Let's begin with a tryptophan. It lies on a strand of our target, a DUF1918 domain-containing protein from Arthrobacter, the lone aromatic residue in a site rich in arginines.

Here is the target: MTLPTITATPTRIRNLGALRRGDAVEARIENDVQYRGRVVRTAPGVGLVWIREDEGGDRRTVSQSDYSIWRVPEVA

And here is our starting binder, an antibody Fv: VH: QVQLVQSGAEVKKPGASVKVSCKAFGYIFGNDEIHWVRQAPGQGLEWVGWILLNLGLTNYAQKFQGRVTMTRDTSISTAYMELSRLRSDDTAVYYCARLSDDTDNLFIWGQGTMVTVSS VL: DIQMTQSPSSVSASVGDRVTIACRASESVYDDLNWYQQRPGKAPQLLIYAADNLHSGVPSRFSGSGSGTDFTLTINSLQPEDFATYYCQQDLNSLLTFGGGTKLEIK

Backbone model:
């Protein structure tokens, strides 16, 4: 099982500087999840995050101007 | 294989501008940024900035704010770096580089472009 | 911008020696620290990423350690091909800074 069955509530991240490489995130439009993945790196000053998508492994650029970004806590 | 080919050497006078090109060959992801790094003769590496190819967004080192402009032409897979108001301490080899998809820490470097600023 | 201070600026060593190179950041960069090798007349090549991860194809005699502000590159059994200049580089927030470099000379 790659995802926990019990997780804490995802938190909206407005300051991309709070994200670290490897954080699990969702990119949403109007609270509808469009992409899920892991943070590769961020550029908070220009509102960008790069993610490696969970499905397919594609590298994707996510802009805060187009998406809300949510950190998904990992259950240990 | 991805390869970056840069424009040829330039000789400029103080106060002029220079525009260096960096053409990408091979498989290119539009989500990639092109970095520019320079190295003065006998000196260390100095990061200038990057441009994101698909969006045209830029991020510059503070030292170069106001003097550097990075652009791209996606139709020919080419990035540009223009440095204005040149002075003698801008003499350096200017490299373009992009990150590899396999690791986001591995640069694929161009061959470098020597820019010489002399009166 | 985050300042990266590298020491020593140069070192002379013999084949087989253990060499360490230090890199200090002016503020925490977490583990967002890379090491590059640059041979004369060539572009830099990645050795170590994320502080302690050896890039594919890099010999195991190279290793990295540290986090936060203090980082070390170690070469455990120096070989003649290790004659080069070494740079640390931070990429926190996609704003890059290189250290000043360490020139390694083989006696």
């Amino acid at each position: 099982m790659t995802l926990p069955t019990i997780t804490a509530t995802p938190t909206r991240i407005r300051n991309l500087g709070a994200l670290r490489r490897g954080d699990a995130v969702e990119a949403r439009i109007e609270n509808d999840v469009q992409y899920r993945g892991r943070v590769v790196r961020t550029a908070p000053g220009v509102g960008l995050v790069w993610i490696r998508e969970d499905e397919g492994g594609d590298r994707r650029t996510v802009s805060q101007s187009d998406y809300s970004i949510w950190r998904v806590p990992e259950v240990a | 294989q991805v390869q970056l080919v840069q424009s040829g050497a330039e000789v400029k006078k103080p106060g002029a501008s220079v525009k260096v090109s960096c053409k990408a060959f091979g498989y290119i992801f539009g989500n990639d940024e092109i970095h520019w790094v320079r190295q003065a003769p006998g000196q260390g590496l100095e990061w200038v900035g990057w441009i994101l190819l698909n969006l045209g967004l830029t991020n510059y080192a503070q030292k170069f704010q106001g003097r550097v402009t990075m652009t791209r032409d996606t139709s020919i897979s080419t990035a540009y770096m223009e440095l204005s108001r040149l002075r003698s301490d801008d003499t350096a080899v200017y490299y373009c580089a992009r990150l590899s998809d396999d690791t986001d820490n591995l640069f694929i470097w161009g061959q470098g472009t020597m820019v010489t600023v002399s009166s | 911008d985050i300042q990266m201070t590298q020491s020593p600026s140069s070192v002379s060593a013999s084949v087989g020696d253990r060499v360490t190179i230090a890199c200090r950041a002016s503020e925490s960069v977490y583990d967002d620290l890379n090491w590059y090798q640059q041979r004369p007349g060539k572009a830099p090549q990645l050795l170590i990423y994320a502080a302690d991860n050896l890039h594919s194809g890099v010999p195991s005699r190279f290793s990295g350690s540290g986090s936060g502000t203090d980082f070390t590159l170690t070469i455990n059994s120096l070989q003649p091909e290790d004659f080069a200049t070494y740079y640390c580089q931070q990429d926190l927030n996609s704003l890059l800074t290189f250290g000043g470099g360490t020139k390694l000379e083989i006696k």

Every structure and every effect on binding here is a computer model's judgment, not a measurement. Numbering runs sequentially along each chain. Binder residues always carry the word heavy or light, and the rest, like our tryptophan W50, are the target's. We compare each trial with the reference, the best design so far.

Our first trial is heavy D104→E, in CDR-H3, where the aspartate rests against V40 and forms salt bridges with R52 and R59. Introducing it leaves predicted affinity about the same. Glutamate keeps those contacts and also leans on R41 and R59. The charge is conserved, which may be why the extra reach matters so little.

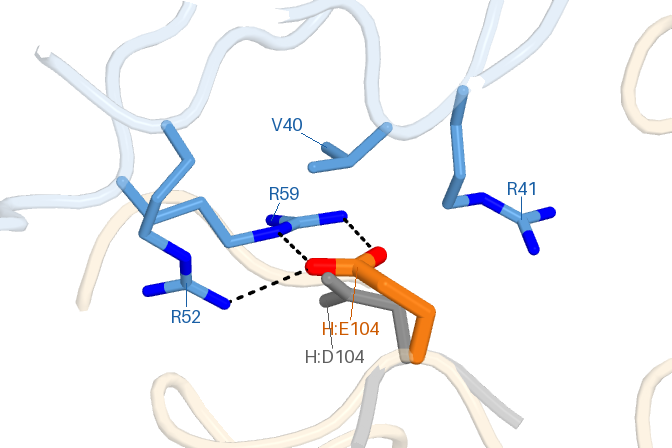
Heavy D104→E beside V40, R41, R52 and R59, with the old side chain gray, the new one orange and target residues blue. In every panel, a dashed line is a polar contact in that particular model; a bond that most other predictions lack is treated as absent in the text.

Now take heavy N31→D, in CDR-H1. The asparagine's backbone hydrogen-bonds to W50 and R59, and its side chain to the backbone of R59. Here is the call: predicted binding is flat. The aspartate settles against T61 and hydrogen-bonds to it through the backbone, apparently an even trade.

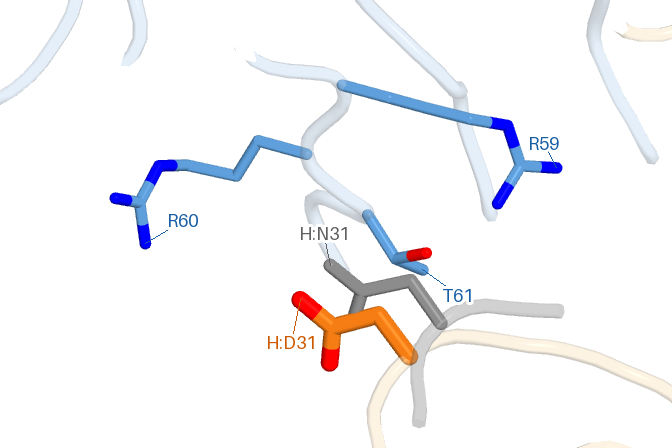
Heavy N31→D with R59, R60 and T61.

In CDR-L1 we try light D32→E, where the aspartate pairs with both R20 and R21. If we introduce it, the computed verdict for binding is no real change. Glutamate holds on to R21 alone, which suggests that the bridge to R20 is dispensable.

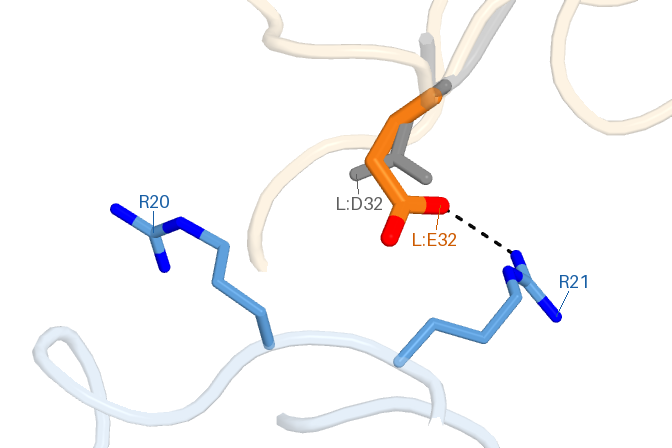
Light D32→E with R20 and R21.

Next comes heavy N31→L + heavy L55→E + light D32→W. We've met the hydrogen bonds of heavy N31 and the salt bridges of light D32; heavy L55, in CDR-H2, only grazes L48. Introducing the set lowers predicted affinity. Heavy L31 loses the hydrogen bonds, heavy E55 sits near the like charge of D66, and light W32 lies against R21 and R41. Lost bonds and repulsion could both outweigh the contacts gained elsewhere, but this trial can't apportion blame.

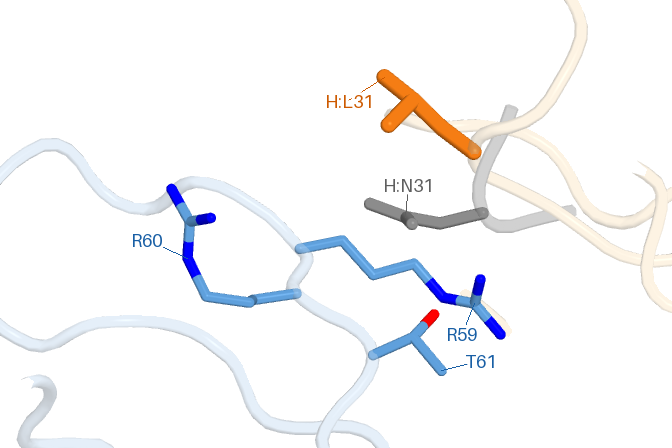
Heavy N31→L with R59, R60 and T61.

Over in CDR-L3, light N93→M replaces an asparagine that rests on P44. The call is that modelled binding stays level. Methionine touches G17 as well as P44, while heavy D104 loses its bridge to R59, so perhaps gain and loss cancel.

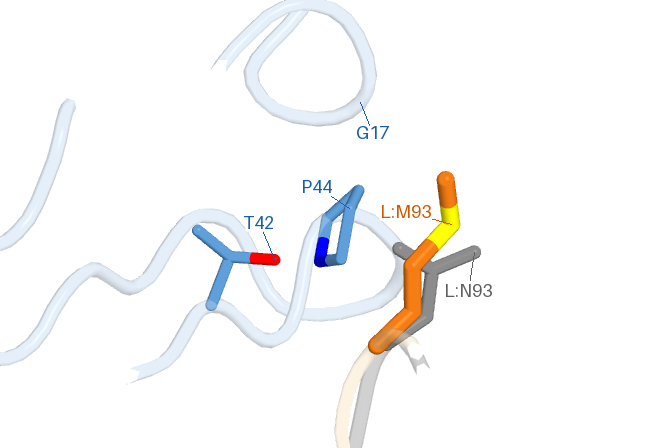
Light N93→M with G17, T42 and P44.

Next door, light L92→W replaces a leucine that just brushes R20. With this mutation, the predicted verdict for binding is impairment. Yet the tryptophan packs against R20, heavy L99 and light D91 engage R41, and light N93 hydrogen-bonds to T42. The contacts don't explain this result.

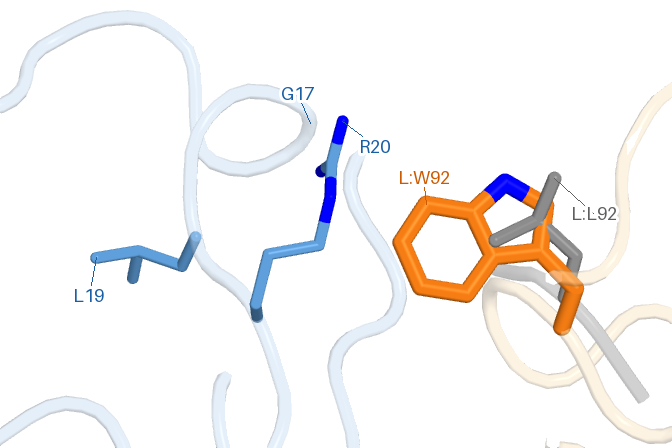
Light L92→W with G17, L19 and R20.

We return to the asparagine on P44 with light N93→H. Introducing it leaves expected affinity essentially where it was. Like methionine, histidine reaches G17, and this time heavy N31 loses its bond to the backbone of R59. Reaching G17 seems to bring little net benefit.

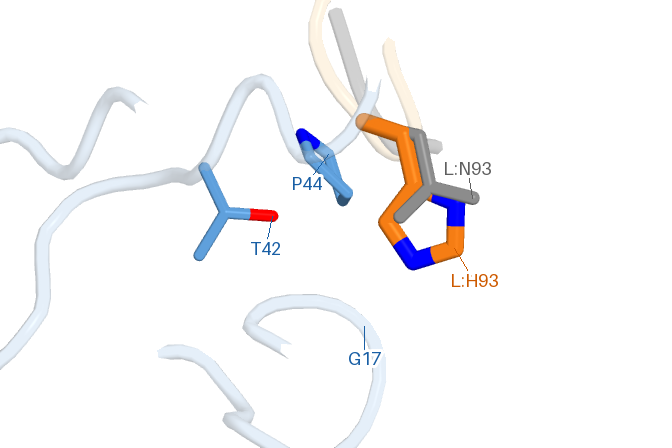
Light N93→H with G17, T42 and P44.

What about light D32→W alone, replacing the partner of R20 and R21? Here the call is flat for predicted binding. The ring lies against R21 and R41, and aromatic packing on arginine may make up for the salt bridges. So the earlier combination probably suffers from one or both heavy mutations, or from their interplay with this one.

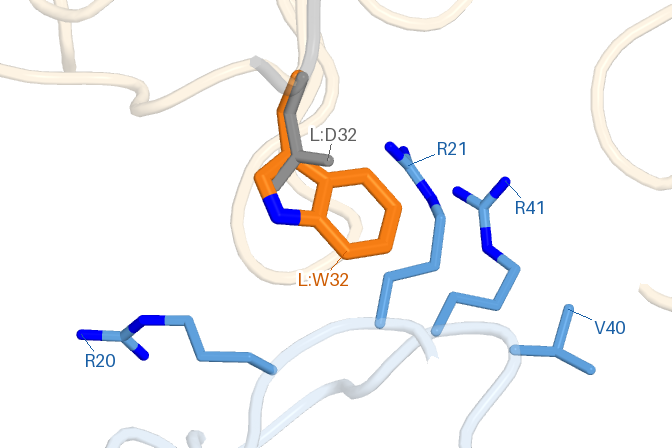
Light D32→W with R20, R21, V40 and R41.

One position back, light D31→S removes an aspartate that pairs with R21. If we make it, the verdict for modelled binding is little change. Serine finds no lasting contact, but light D91 picks up a salt bridge to R21, so one acid may be covering for another.

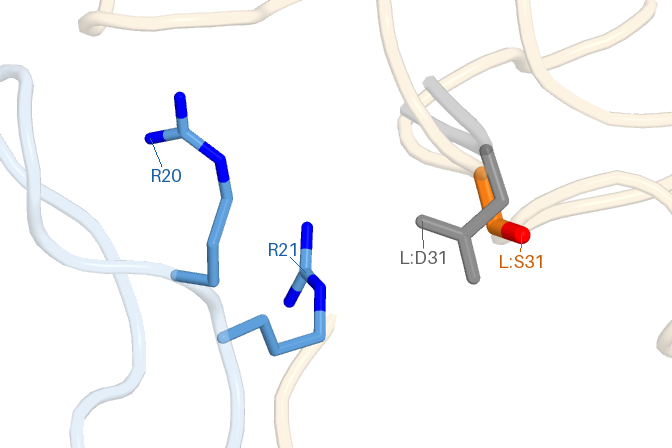
Light D31→S with R20 and R21.

Light L92→Q revisits the leucine at the fringe of R20. Introducing it keeps predicted affinity roughly unchanged. Glutamine has no stable hold on the target, and light D91 gains a bridge to R41. Perhaps this position accepts a flexible side chain more readily than tryptophan's bulk.

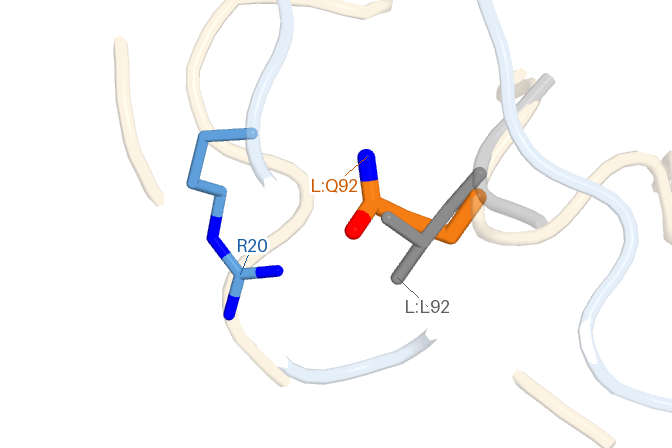
Light L92→Q with R20.

Back in CDR-H3, heavy D104→Y replaces the acid that meets V40, R52 and R59. Our call: computed binding holds steady. Tyrosine gives up the salt bridges and spreads across V40, R41, W50 and R59. As at light D32, ring packing appears able to stand in for charge.

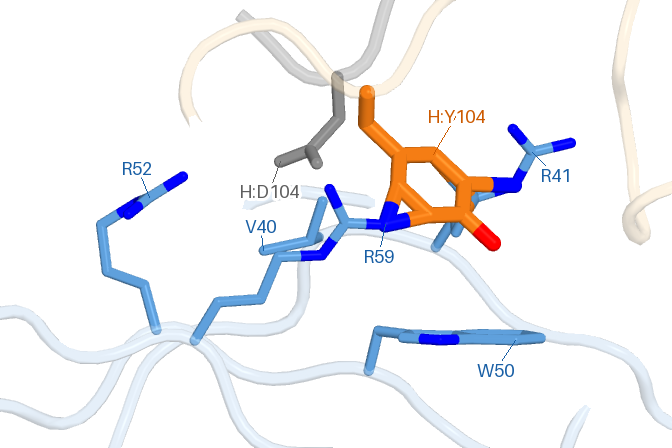
Heavy D104→Y with V40, R41, W50, R52 and R59.

In the same loop we try heavy D101→H, where the aspartate hydrogen-bonds to R52 through its backbone. If we introduce it, the predicted verdict for binding is improvement, and this design replaces the start as the reference. Histidine lies against R59 and hydrogen-bonds to it. Elsewhere, heavy E33 meets W50, light D91 pairs with R41, and light N93 bonds to T42. The likely benefit is a side chain that engages the target directly, perhaps helped by a resettling of the interface.

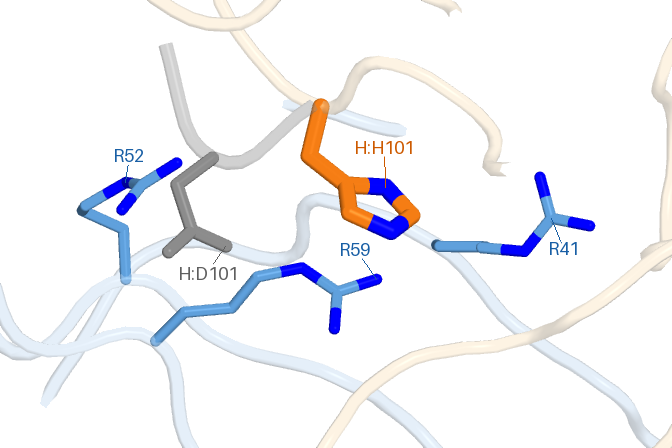
Heavy D101→H with R41, R52 and R59, the old binder laid onto the new pose.

With that histidine in place, we try heavy E33→G in CDR-H1, where glutamate bridges to R41 and touches W50. Introducing glycine decreases predicted affinity. It makes no lasting contact, light D91 lets go of R41, and heavy H101 no longer packs against R59. Heavy D32 and heavy D102 gain bridges to R59, but these apparently can't replace the hold on R41.

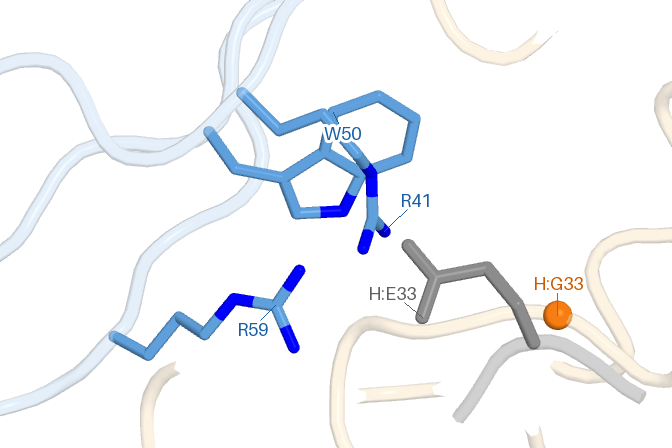
Heavy E33→G with R41, W50 and R59.

Light L96→I, in CDR-L3, alters a leucine in glancing contact with R41. Here is the call: expected binding is down. Isoleucine loses that touch, heavy L52 comes away from W50, and heavy H101 stops packing against R59. Branching nearer the backbone may shift how the two chains sit on the target.

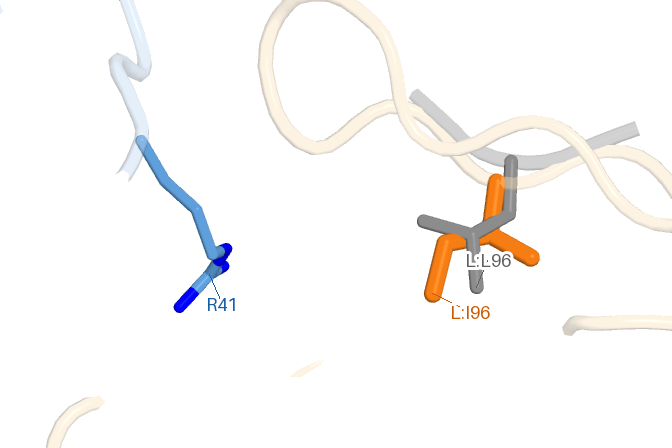
Light L96→I with R41.

In CDR-H2, heavy L57→V shortens a leucine that rests on L48. With this mutation, the computed verdict for binding is improvement, and we carry it into the reference. Valine touches both V46 and L48, so its compact shape probably fits this hydrophobic patch better.

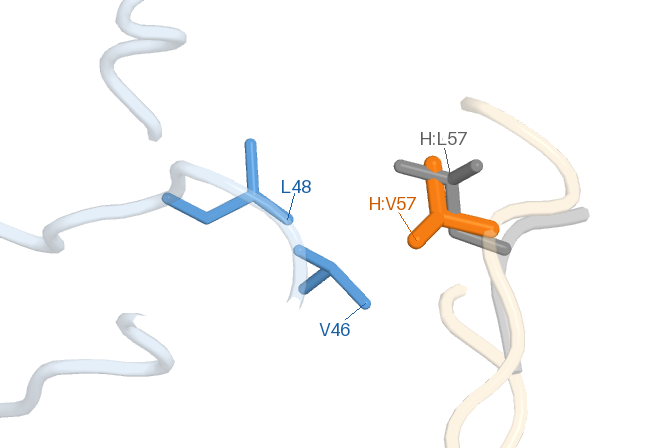
Heavy L57→V with V46 and L48.

Heavy L99→W enlarges a CDR-H3 leucine that now lies against R41. Introducing it reduces modelled affinity. Tryptophan still contacts R41, but the bridges from light D91 to R41 and from heavy D104 to R59 disappear. The ring may be crowding those charged pairs.

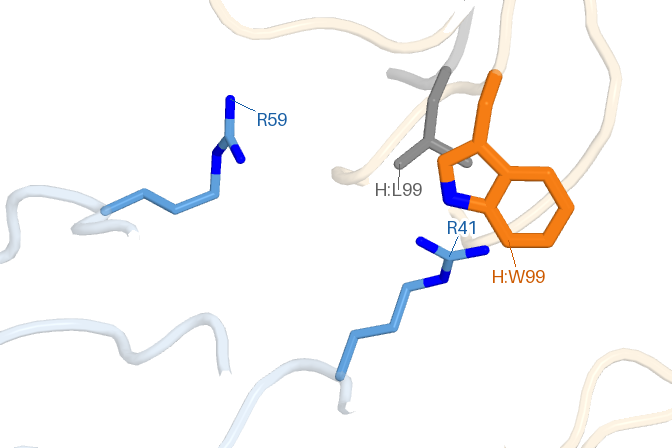
Heavy L99→W with R41 and R59.

Now consider heavy D104→E + heavy N105→A + heavy F107→D, all in CDR-H3. The aspartate currently pairs with R59, and the other two have no regular target partner. The call: predicted binding is up, and all three join the reference. Heavy E104 keeps the bridge and reaches V40, heavy H101 gains a hydrogen bond to R59, and the other two positions still make no steady contact. The loop may be better seated, but no single mutation earns the credit: heavy D104→E alone was neutral in the starting design.

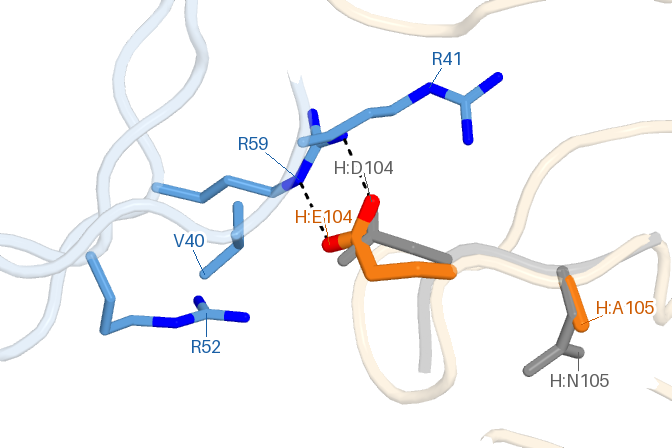
Heavy D104→E + heavy N105→A with V40, R41, R52 and R59.

We turn to heavy E33→K + light A50→K + light S94→G. The glutamate pairs with R41, and the alanine, in CDR-L2, skims R21. The serine, in CDR-L3, hydrogen-bonds to R41 and T42 and touches A43. If we introduce all three, the predicted verdict for binding is severe impairment. Heavy K33 rests on W50 with no salt bridge, light K50 lies against R21, and light G94 keeps only the backbone bond to T42. Positive charge among arginines and lost hydrogen bonds are both plausible causes, though we can't separate them.

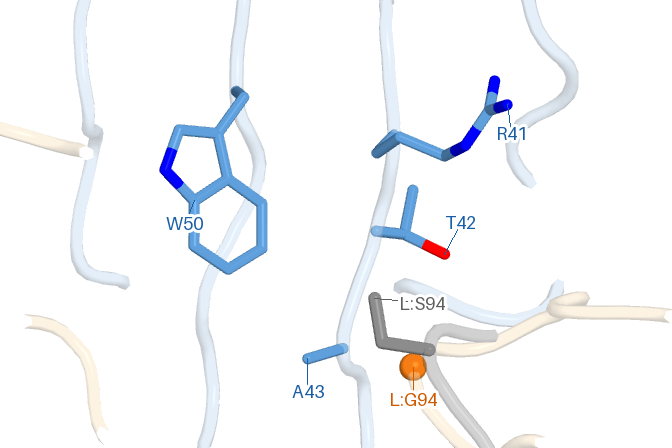
Light S94→G with R41, T42, A43 and W50.

So the best design of the series carries heavy L57→V + heavy D101→H + heavy D104→E + heavy N105→A + heavy F107→D. Its predicted binding ranks far above the start's, and its interface is modelled with confidence.

Here is its sequence: VH: QVQLVQSGAEVKKPGASVKVSCKAFGYIFGNDEIHWVRQAPGQGLEWVGWILLNLGVTNYAQKFQGRVTMTRDTSISTAYMELSRLRSDDTAVYYCARLSHDTEALDIWGQGTMVTVSS VL: DIQMTQSPSSVSASVGDRVTIACRASESVYDDLNWYQQRPGKAPQLLIYAADNLHSGVPSRFSGSGSGTDFTLTINSLQPEDFATYYCQQDLNSLLTFGGGTKLEIK

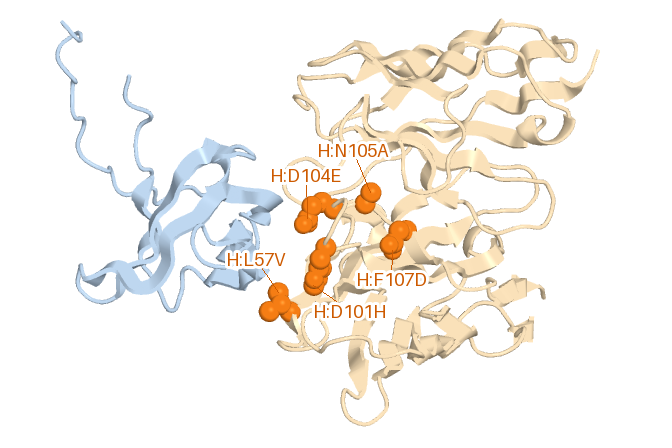
The whole final complex, with the target pale blue, the binder pale orange and the side chains that differ from the start as orange spheres.

What, then, does this target want? The predictions favor surrounding R41 with acids at heavy 33 and light 91, leucines at heavy 99 and light 96, and a serine at light 94 that also bonds to T42. At R59 they favor histidine at heavy 101, alongside glutamate at heavy 104 in the company of alanine at heavy 105 and aspartate at heavy 107. Over A43, V46, L48 and our opening W50, they favor hydrophobic cover from heavy W50, heavy L52 and a compact valine at heavy 57.

The edge at R20 and R21, met by light Y30, light D31 and light D32, looks more forgiving, since either acid can be replaced singly. What the predictions advise against is stripping the acid from heavy 33, putting tryptophan at heavy 99 or light 92, or swapping light L96 for isoleucine. More tentatively, because the evidence comes from combined mutations, they also discourage placing lysines among the arginines or an acid beside D66.